# An antibody Fv against a Butyricicoccus HPr protein

The target is an HPr family phosphocarrier protein from Butyricicoccus.

Target sequence: KKEVPIQMITIEHTVSESVFVHAQVAAELTQKIKPLSSTVRLVKDNASVDANSILSIIGMSIKGGDHISFILSGDSEKQDAKTLSAYLSEKL

Starting Fv, with each chain numbered sequentially: VH: EVQLVESGGGLVQPGRSLRLSCTTSGFTFSDYLMSWFRQAPGKGLEWVGFIVSTEGITTAEYAAFVKGRFTISRDDSRSIAYLQMTSLKPEDTAVYYCSRLEFGENGDFYWGQGTLVTVSS VL: DILMTQTPLSLSVTPGQPASISCKSSQSLVASKTRTFLYWYLQKPGQSPQLLIYEASKRYSGVPERFSGSGSGTDFTLKIRRVEAEDVGVYYCMQLAGNSYTFGQGTKVEIK

The predicted pose of the binder on its target:
Amino acid sequence: KKEVPIQMITIEHTVSESVFVHAQVAAELTQKIKPLSSTVRLVKDNASVDANSILSIIGMSIKGGDHISFILSGDSEKQDAKTLSAYLSEKL
Amino acid sequence: EVQLVESGGGLVQPGRSLRLSCTTSGFTFSDYLMSWFRQAPGKGLEWVGFIVSTEGITTAEYAAFVKGRFTISRDDSRSIAYLQMTSLKPEDTAVYYCSRLEFGENGDFYWGQGTLVTVSS
Amino acid sequence: DILMTQTPLSLSVTPGQPASISCKSSQSLVASKTRTFLYWYLQKPGQSPQLLIYEASKRYSGVPERFSGSGSGTDFTLKIRRVEAEDVGVYYCMQLAGNSYTFGQGTKVEIK
Repeated sequence: KKEVPIQMITIEHTVSESVFVHAQVAAELTQKIKPLSSTVRLVKDNASVDANSILSIIGMSIKGGDHISFILSGDSEKQDAKTLSAYLSEKL
Repeated sequence: EVQLVESGGGLVQPGRSLRLSCTTSGFTFSDYLMSWFRQAPGKGLEWVGFIVSTEGITTAEYAAFVKGRFTISRDDSRSIAYLQMTSLKPEDTAVYYCSRLEFGENGDFYWGQGTLVTVSS
Repeated sequence: DILMTQTPLSLSVTPGQPASISCKSSQSLVASKTRTFLYWYLQKPGQSPQLLIYEASKRYSGVPERFSGSGSGTDFTLKIRRVEAEDVGVYYCMQLAGNSYTFGQGTKVEIK
């Protein structure tokens, strides 16, 4: 019988100095994450929130220069991590 | 000066529909997340939902009690937010407020004066 | 959804005396040692709600020092060291640990 191991991929990202994550940026981020099949959590300062929650992302008070990470978990986590990394490099 | 003015409230029968408007001025409306809250007579505050736009795409989220009966929309060109309510029930009787989420600190809202909706036979 | 329960629902206080309001959540609101998604609001008579405390213990700009928030996990407290006439109204706790705002039932504070 096949067992599915628990696995995760962590993406580390430093936010561009010009960025402040307010409602529009949080909404854009969730729009990129929602189509992914992975469960995605956003981490800052050891606090973890659901990366699909616009309100929780806003509450994290993310600004330029902050170090954040995303934890992806699921069958497509490798491809989803590549997709998200590309977005982060381009926009955040 | 920032202004948010709700309108469209009134007396309606159960099962009917009503559209509320939130007319805004004094700020760049398209930059902001807009929320609807309500407060039944003698009761506490209750969040109804929010709407935000980015790159021409809108996202709306709703409280669980809405169950598909309400729709939030916005017209960024006219700086108006809407709350379309359908299948109204007596328990939907409340003063409805629109609000603008401020930048910086989550939970800081700029509020309108409210509009009363009464759902009664 | 995360349920928020406030006690007491009503409180009559002699001017100058302390007041204390409890808020309990059905799930932890603590995101880290420094991040807690618990907020306190005051709705004065005839007015819109105003933010008093964010992240459980941080006073919002312009809020008098007599207001303080504390607590962790699922148990939170708002204290008013010396209640003044302008402090009357309904106090609400609110959470933002999910993709929703959920308020407690409110605590009406009156001067006796």

All structures and binding effects here are computed, and only experiment could confirm them.

## The heavy-chain loops and the light-chain rim

The first candidate is heavy V52E/S53A. Val52 packs against the target's helical Ala23 and Ala27, and heavy Ser53 hydrogen-bonds through its backbone to target Gln24. In predicted binding, the variant is impaired. It has no reliable pose, but a carboxylate probably fits poorly against alanine methyl groups.

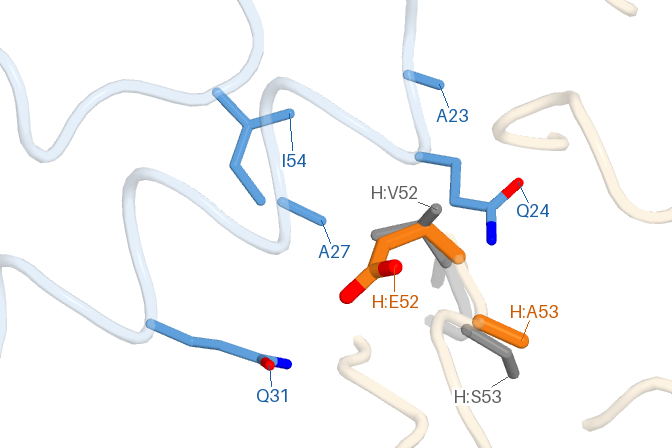
Heavy V52E/S53A near target Ala23, Gln24 and Ala27, with old side chains gray, new ones orange and target residues blue. The close-ups each come from a single predicted structure, whose polar contacts are dashed; the text goes by what most predictions agree on, which may be fewer bonds.

Next is heavy L101Y with light A31F. The leucine rests on target Ile58 and the alanine on target Ala47. Following these mutations, the Fv is predicted to bind much more weakly. Its placement is uncertain, though either aromatic ring could crowd a site that held something smaller.

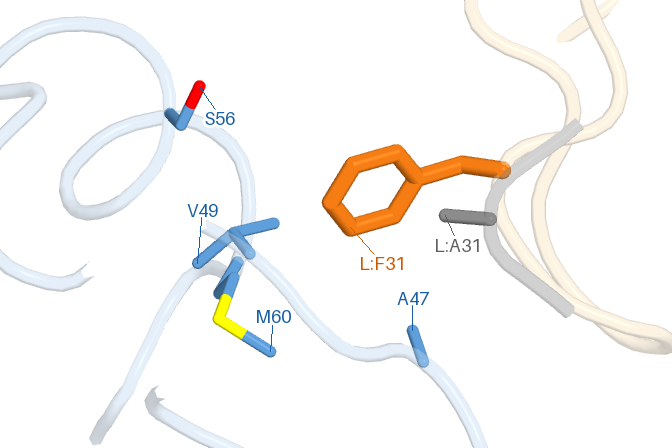
Light A31F with target Ala47, Val49, Ser56 and Met60.

Heavy T54N/G104V comes with light A31P/G98Y. Heavy Thr54 lies against target Gln24, Ala27 and Glu28, and light Ala31 against Ala47. The heavy glycine grazes target Phe20 and Ser61, the light glycine Ser53, Leu55 and Ser56. If the binder takes on this set, its engagement will likely be impaired. No dependable pose emerges; replacing glycines and adding a proline may distort the loops.

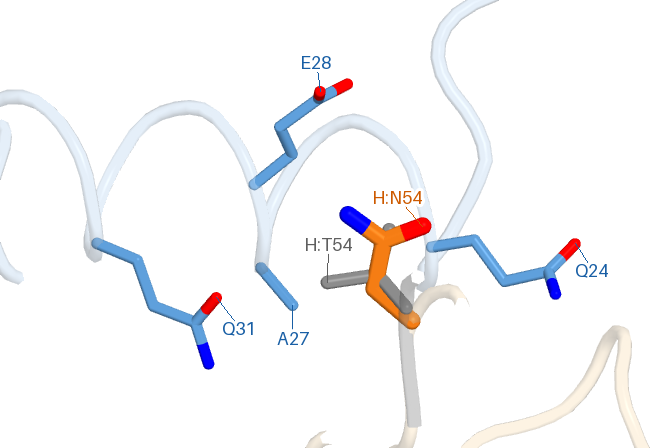
Heavy T54N with target Gln24, Ala27, Glu28 and Gln31.

Another candidate pairs heavy T54N, on the same helix contact, with light N99E. Asn99 packs on target Ser53 and hydrogen-bonds to it and to the backbone of target Ile54. Its computed affinity seems lower than that of the parent sequence, still the starting design. There is no trustworthy structure to consult, but glutamate may be too long for those close polar contacts.

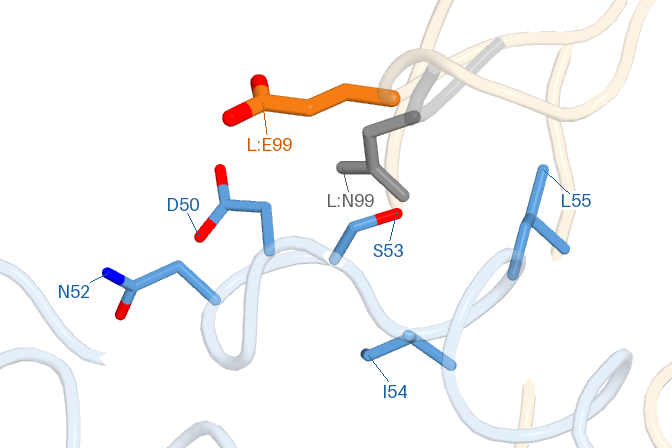
Light N99E with target Asn52, Ser53, Ile54 and Leu55.

## Around target Leu55 and Ala23

Heavy T54N/I57V is combined with light L96A/S100P. Besides Thr54 on the helix, heavy Ile57 touches target Gln31, while light Leu96 packs on target Leu55 and light Ser100 just reaches it. The combination greatly weakens predicted binding and leaves the pose unresolved. Shortening the aliphatic side chains plausibly costs packing. T54N has now appeared in three losing candidates, though never alone.

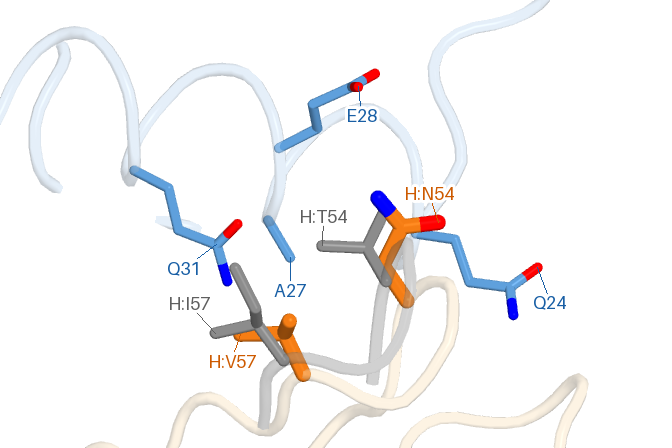
Heavy T54N/I57V with target Gln24, Ala27, Glu28 and Gln31.

In heavy S30A/L101F with light L96T/Y101D, the heavy serine starts with a backbone hydrogen bond to target Gln24, and the heavy leucine sits on target Ile58. Both light residues pack on target Leu55. The predicted status is affinity sharply diminished against the parent sequence. The binder cannot be placed with confidence, but putting threonine and aspartate around a leucine would be expected to spoil a hydrophobic contact.

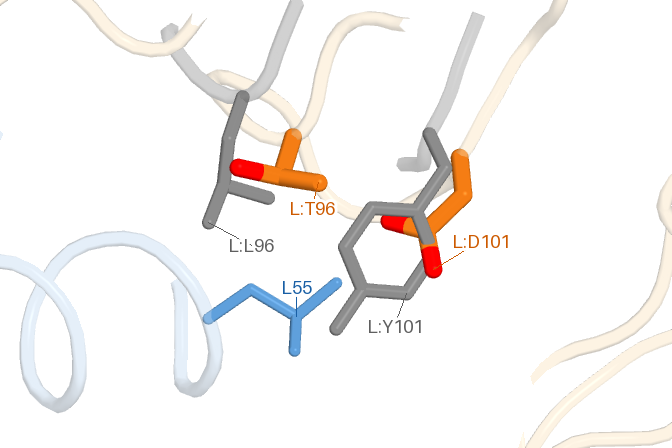
Light L96T/Y101D around target Leu55.

Heavy L33D/E55D changes a leucine that packs on target Ala23 and a glutamate close to the like charge of target Glu28. As far as predicted binding goes, this variant is severely impaired, again without a firm pose. Asp33 probably brings charge into a nonpolar site, while Asp55 keeps the negative charge near Glu28.

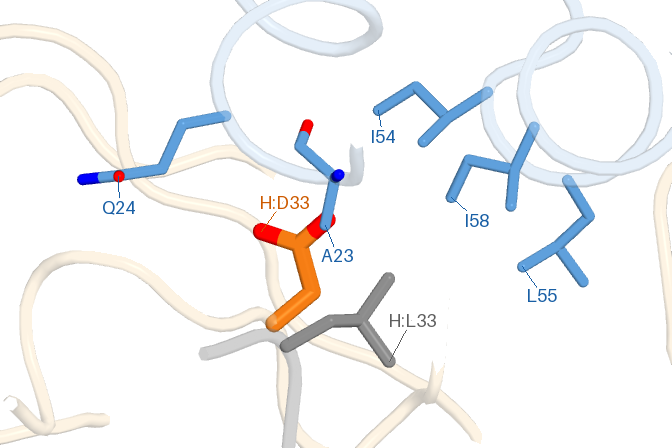
Heavy L33D, laid onto the earlier design's pose, with target Ala23, Ile54, Leu55 and Ile58.

Heavy F103I is paired with light L96I. The phenylalanine packs on target His22, and the leucine on target Leu55. After these mutations, the Fv is expected to bind more strongly, and this becomes the parent sequence. Heavy Ile103 only brushes target Phe20, and light Ile96 makes glancing contact with target Leu55, Ser56 and Gly59. Both sites stay hydrophobic, but such slender contacts do not explain the gain.

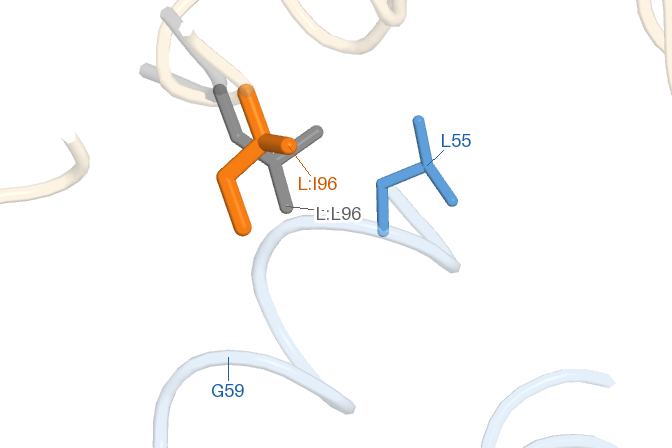
Light L96I with target Leu55 and Gly59.

## From target Gln31 to the Gly59–Ser61 turn

The next candidate is heavy T58V/T59I with light R35K/N99D. Heavy Thr58 has no steady contact, while Thr59 hydrogen-bonds to target Gln31 and packs on Ile54. Light Arg35 lies on target Ala47 and Met60 and bonds to the Gly59 and Met60 backbone, close to the like charge of Lys44. Light Asn99 rests on target Ser53. With these mutations, engagement will likely be enhanced, and all four enter the parent sequence.

Heavy Val58 still makes no steady contact, but Ile59 trades the hydrogen bond for packing across target Ala27, Gln31 and Ile54. Light Lys35 keeps the packing and the Gly59 bond, adds one to target Ser61, and avoids the close approach to Lys44. Light Asp99 only skims target Ser53 and Leu55, and heavy Glu55 loses a salt bridge to target Lys91. Broader packing and less repulsion are plausible gains, though no mutation is isolated.

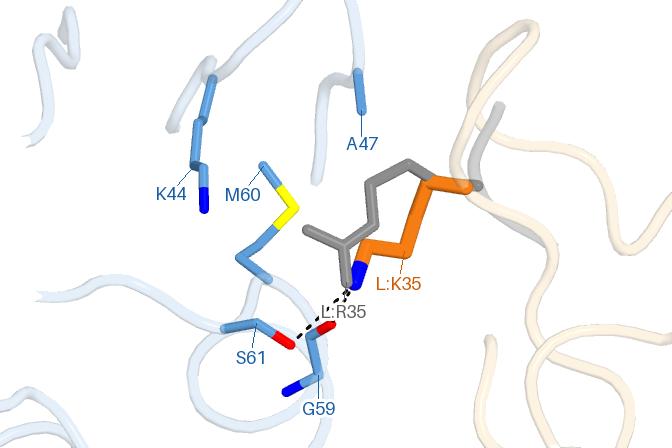
Light R35K with target Lys44, Ala47, Gly59, Met60 and Ser61.

Heavy F50I/S53T is joined by light K35R/F37L. Heavy Phe50 covers target Ile54 and Leu55, and heavy Ser53 makes its backbone bond to Gln24. Light Lys35 has the contacts just described, and Phe37 packs on target Val49 and Gly59. Modelled affinity appears far lower than the parent sequence's.

The pose shifts. Heavy Ile50 reaches only target Leu55, heavy Thr53 disengages, and light Leu37 scarcely meets Gly59. Light Arg35 keeps the hydrogen bonds but not the packing. The smaller aliphatic groups probably cannot span the surfaces that the rings covered.

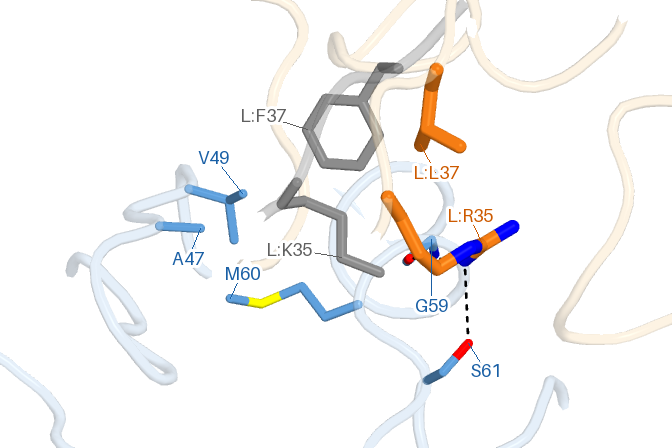
Light K35R/F37L with target Ala47, Val49, Gly59, Met60 and Ser61.

Heavy I59T/G104V/E105D comes with light D99E. Ile59 packs on target Ala27, Gln31 and Ile54. The others touch lightly: heavy Gly104 at target His22, heavy Glu105 at Ser61, and light Asp99 at Ser53 and Leu55. These mutations weaken predicted binding considerably. Heavy Thr59 recovers the Gln31 hydrogen bond but gives up the packing, heavy Val104 and Asp105 make no steady contact, and light Glu99 only grazes Leu55. This fits the idea that nonpolar coverage matters more than a hydrogen bond at heavy position 59.

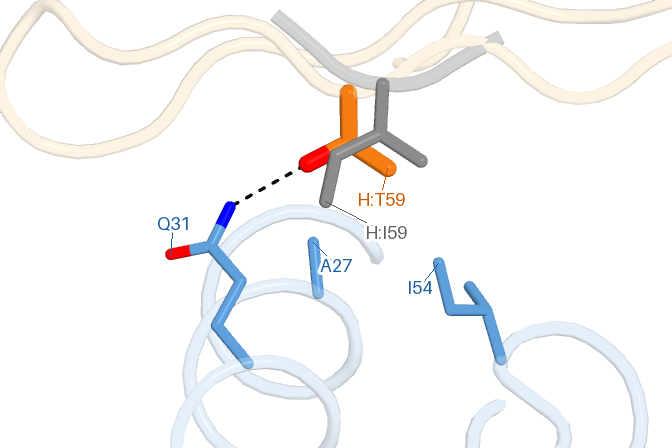
Heavy I59T with target Ala27, Gln31 and Ile54.

Light A31V/K35D alters an alanine on target Ala47 and the lysine that packs on Ala47 and Met60 and bonds to Gly59 and Ser61. The computed verdict is affinity diminished from the parent sequence. Val31 still meets Ala47. Asp35 forms a salt bridge with target Lys44, but approaches target Asp45 and loses the lysine's contacts. The new ion pair apparently does not make up for them.

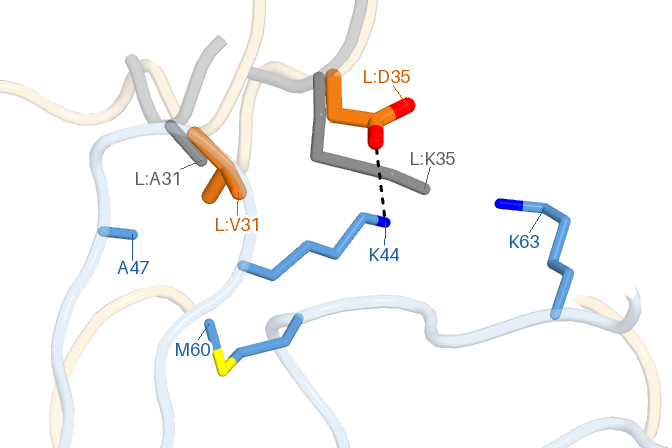
Light A31V/K35D with target Lys44, Ala47 and Met60, the old binder laid onto the new pose.

## The target's His22 loop and Ser48 strand

Heavy E102F is paired with light E55D. The heavy glutamate has a backbone hydrogen bond with target His22, and the light one just reaches target Ser61. Predicted binding for the variant is badly impaired. Heavy Phe102 packs on target Phe20 in place of the His22 bond, and light Asp55 loses touch. Heavy Asn106 also lets go of target Leu55 and Ile58, suggesting that the ring disturbs the CDR-H3 loop.

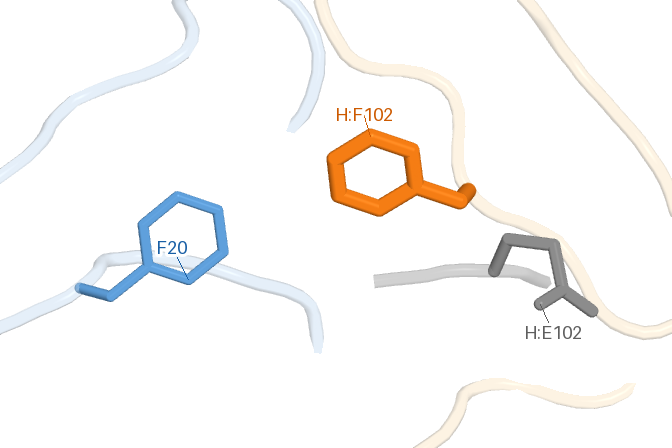
Heavy E102F with target Phe20.

In heavy F50Y with light D99F, the phenylalanine starts on target Ile54 and Leu55, and the aspartate at the edge of Ser53 and Leu55. Following the pair, modelled binding is much weaker. Heavy Tyr50 keeps the packing, and light Phe99 reaches target Asp50 and Asn52. The light chain gains backbone bonds to target Ser48 and Ser53, but heavy Leu33 leaves Ala23 and heavy Val52 leaves Gln24. The added bulk may unseat the heavy chain.

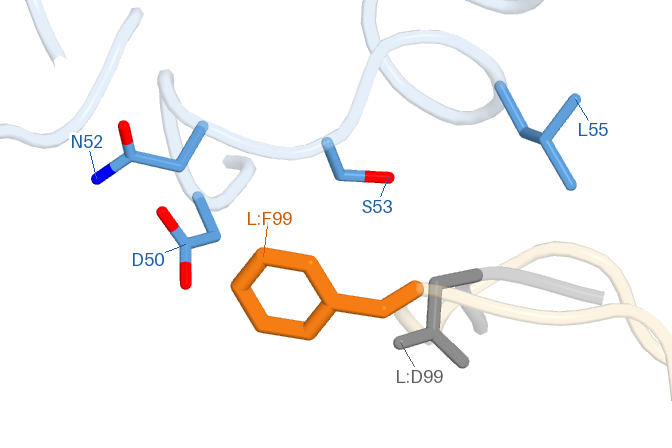
Light D99F with target Asp50, Asn52, Ser53 and Leu55.

Heavy F109Y comes with light S32H. Phe109 has no steady target contact, and Ser32 rests on target Ala47. If the binder adopts both, its engagement will likely be enhanced, so they join the parent sequence.

Heavy Tyr109 remains out of contact, while light His32 makes a backbone hydrogen bond to target Ser48. The pose shifts: heavy Asp31 pairs backbone to backbone with target Ala23 and Gln24, and heavy Tyr32 bonds to His22. Heavy Ser30 and Val52 release Gln24, and heavy Leu33 releases Ala23. The gain may come from this reseating, which either mutation could drive.

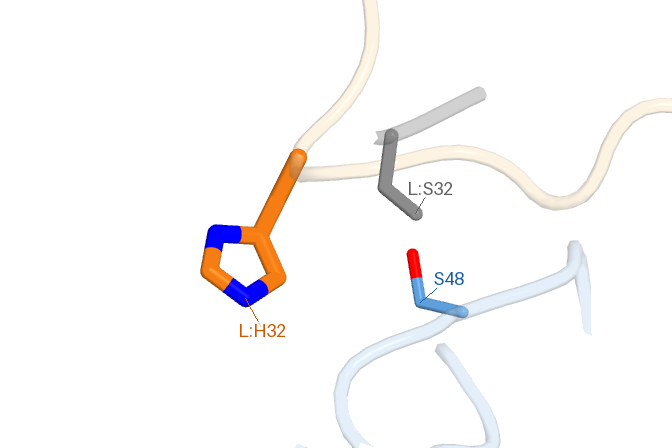
Light S32H with target Ser48, the old binder laid onto the new pose.

Next is heavy Y32Q with light E55L. The tyrosine both packs on and hydrogen-bonds to target His22, while the glutamate grazes target Gly59. Predicted affinity seems far below that of the parent sequence. No convincing pose remains, but glutamine, though able to hydrogen-bond, offers no ring to lay against the histidine.

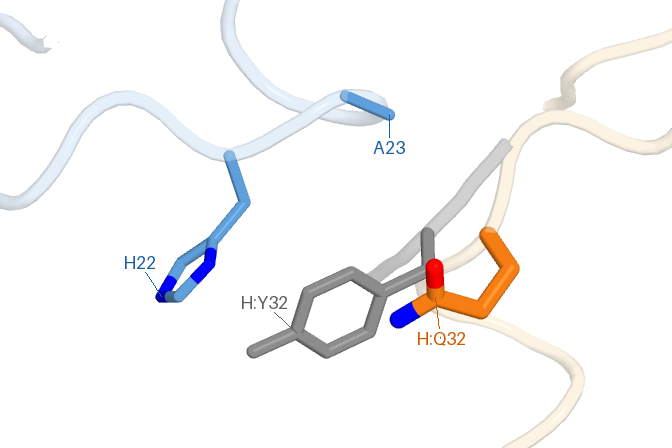
Heavy Y32Q with target His22 and Ala23.

Heavy T54V/I103F changes a threonine that packs on target Gln24, Ala27 and Glu28 and hydrogen-bonds to Gln24, including its backbone. The isoleucine lightly touches target Gly59 and Ser61. The pair weakens predicted binding. Val54 keeps only the Ala27 and Glu28 packing. Phe103 spreads over target Phe20, Val21, His22 and Ser61, but the bonds from heavy Asp31 and Tyr32 disappear. The missing hydroxyl, the intruding ring, or both may be responsible.

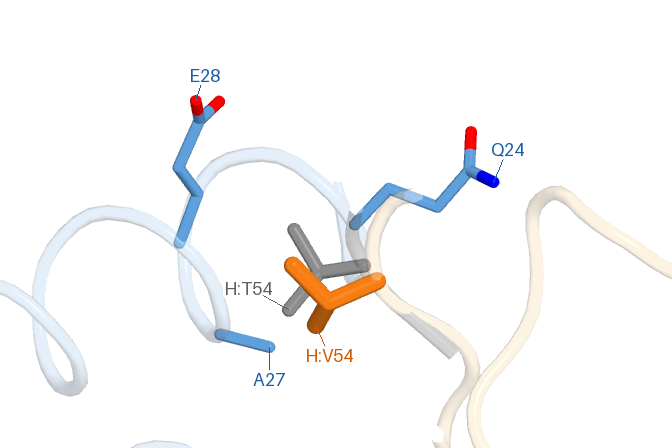
Heavy T54V with target Gln24, Ala27 and Glu28.

## The whole interface

The best design carries heavy T58V/T59I/F103I/F109Y and light S32H/R35K/L96I/N99D. Its predicted binding is far better than the starting design's, and its interface is modelled with confidence.

Final sequence: VH: EVQLVESGGGLVQPGRSLRLSCTTSGFTFSDYLMSWFRQAPGKGLEWVGFIVSTEGIVIAEYAAFVKGRFTISRDDSRSIAYLQMTSLKPEDTAVYYCSRLEIGENGDYYWGQGTLVTVSS VL: DILMTQTPLSLSVTPGQPASISCKSSQSLVAHKTKTFLYWYLQKPGQSPQLLIYEASKRYSGVPERFSGSGSGTDFTLKIRRVEAEDVGVYYCMQIAGDSYTFGQGTKVEIK

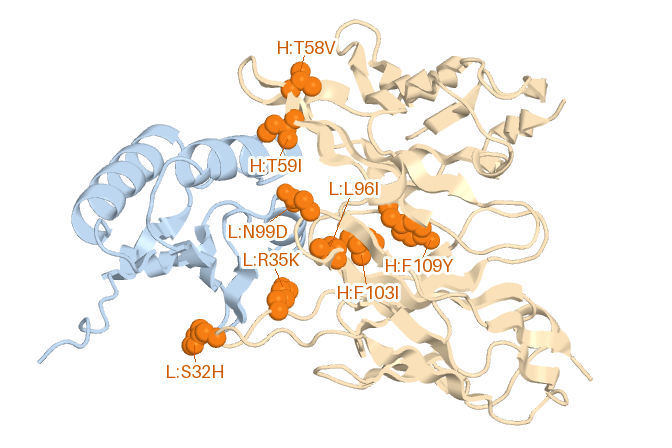
The final complex, with the target pale blue, the binder pale orange and side chains that differ from the start as orange spheres.

Since mutations always came in groups, preferences at single positions are inferences. The predictions favor hydrophobic cover for target Ile54, Leu55 and Ile58, supplied by heavy Leu33, Phe50 and Ile59 and light Ile96 and Tyr101. Light Phe37 extends this cover to target Val49 and Gly59.

Along the target's Ala23–Gln31 helix, they favor compact nonpolar residues such as heavy Val52 and Ile57, with heavy Thr54 offering both packing and a hydroxyl for Gln24. Target His22 suits partners that pack and hydrogen-bond, namely heavy Tyr32 and Glu102, with isoleucine preferred to phenylalanine at heavy 103.

On the light chain, the favored residues are a small Ala31, His32 and Lys35 bonding through their backbones to target Ser48, and a short, polar Asp99, which in the final pose bonds to target Ser53 and the Ile54–Leu55 backbone.

The predictions argue against acids at heavy 33 and 52 or light 35 and 101, against trimming the hydrophobic cover, and against longer side chains at light 99. They also disfavor aromatic rings at heavy 101 to 103, even where a ring finds new contacts.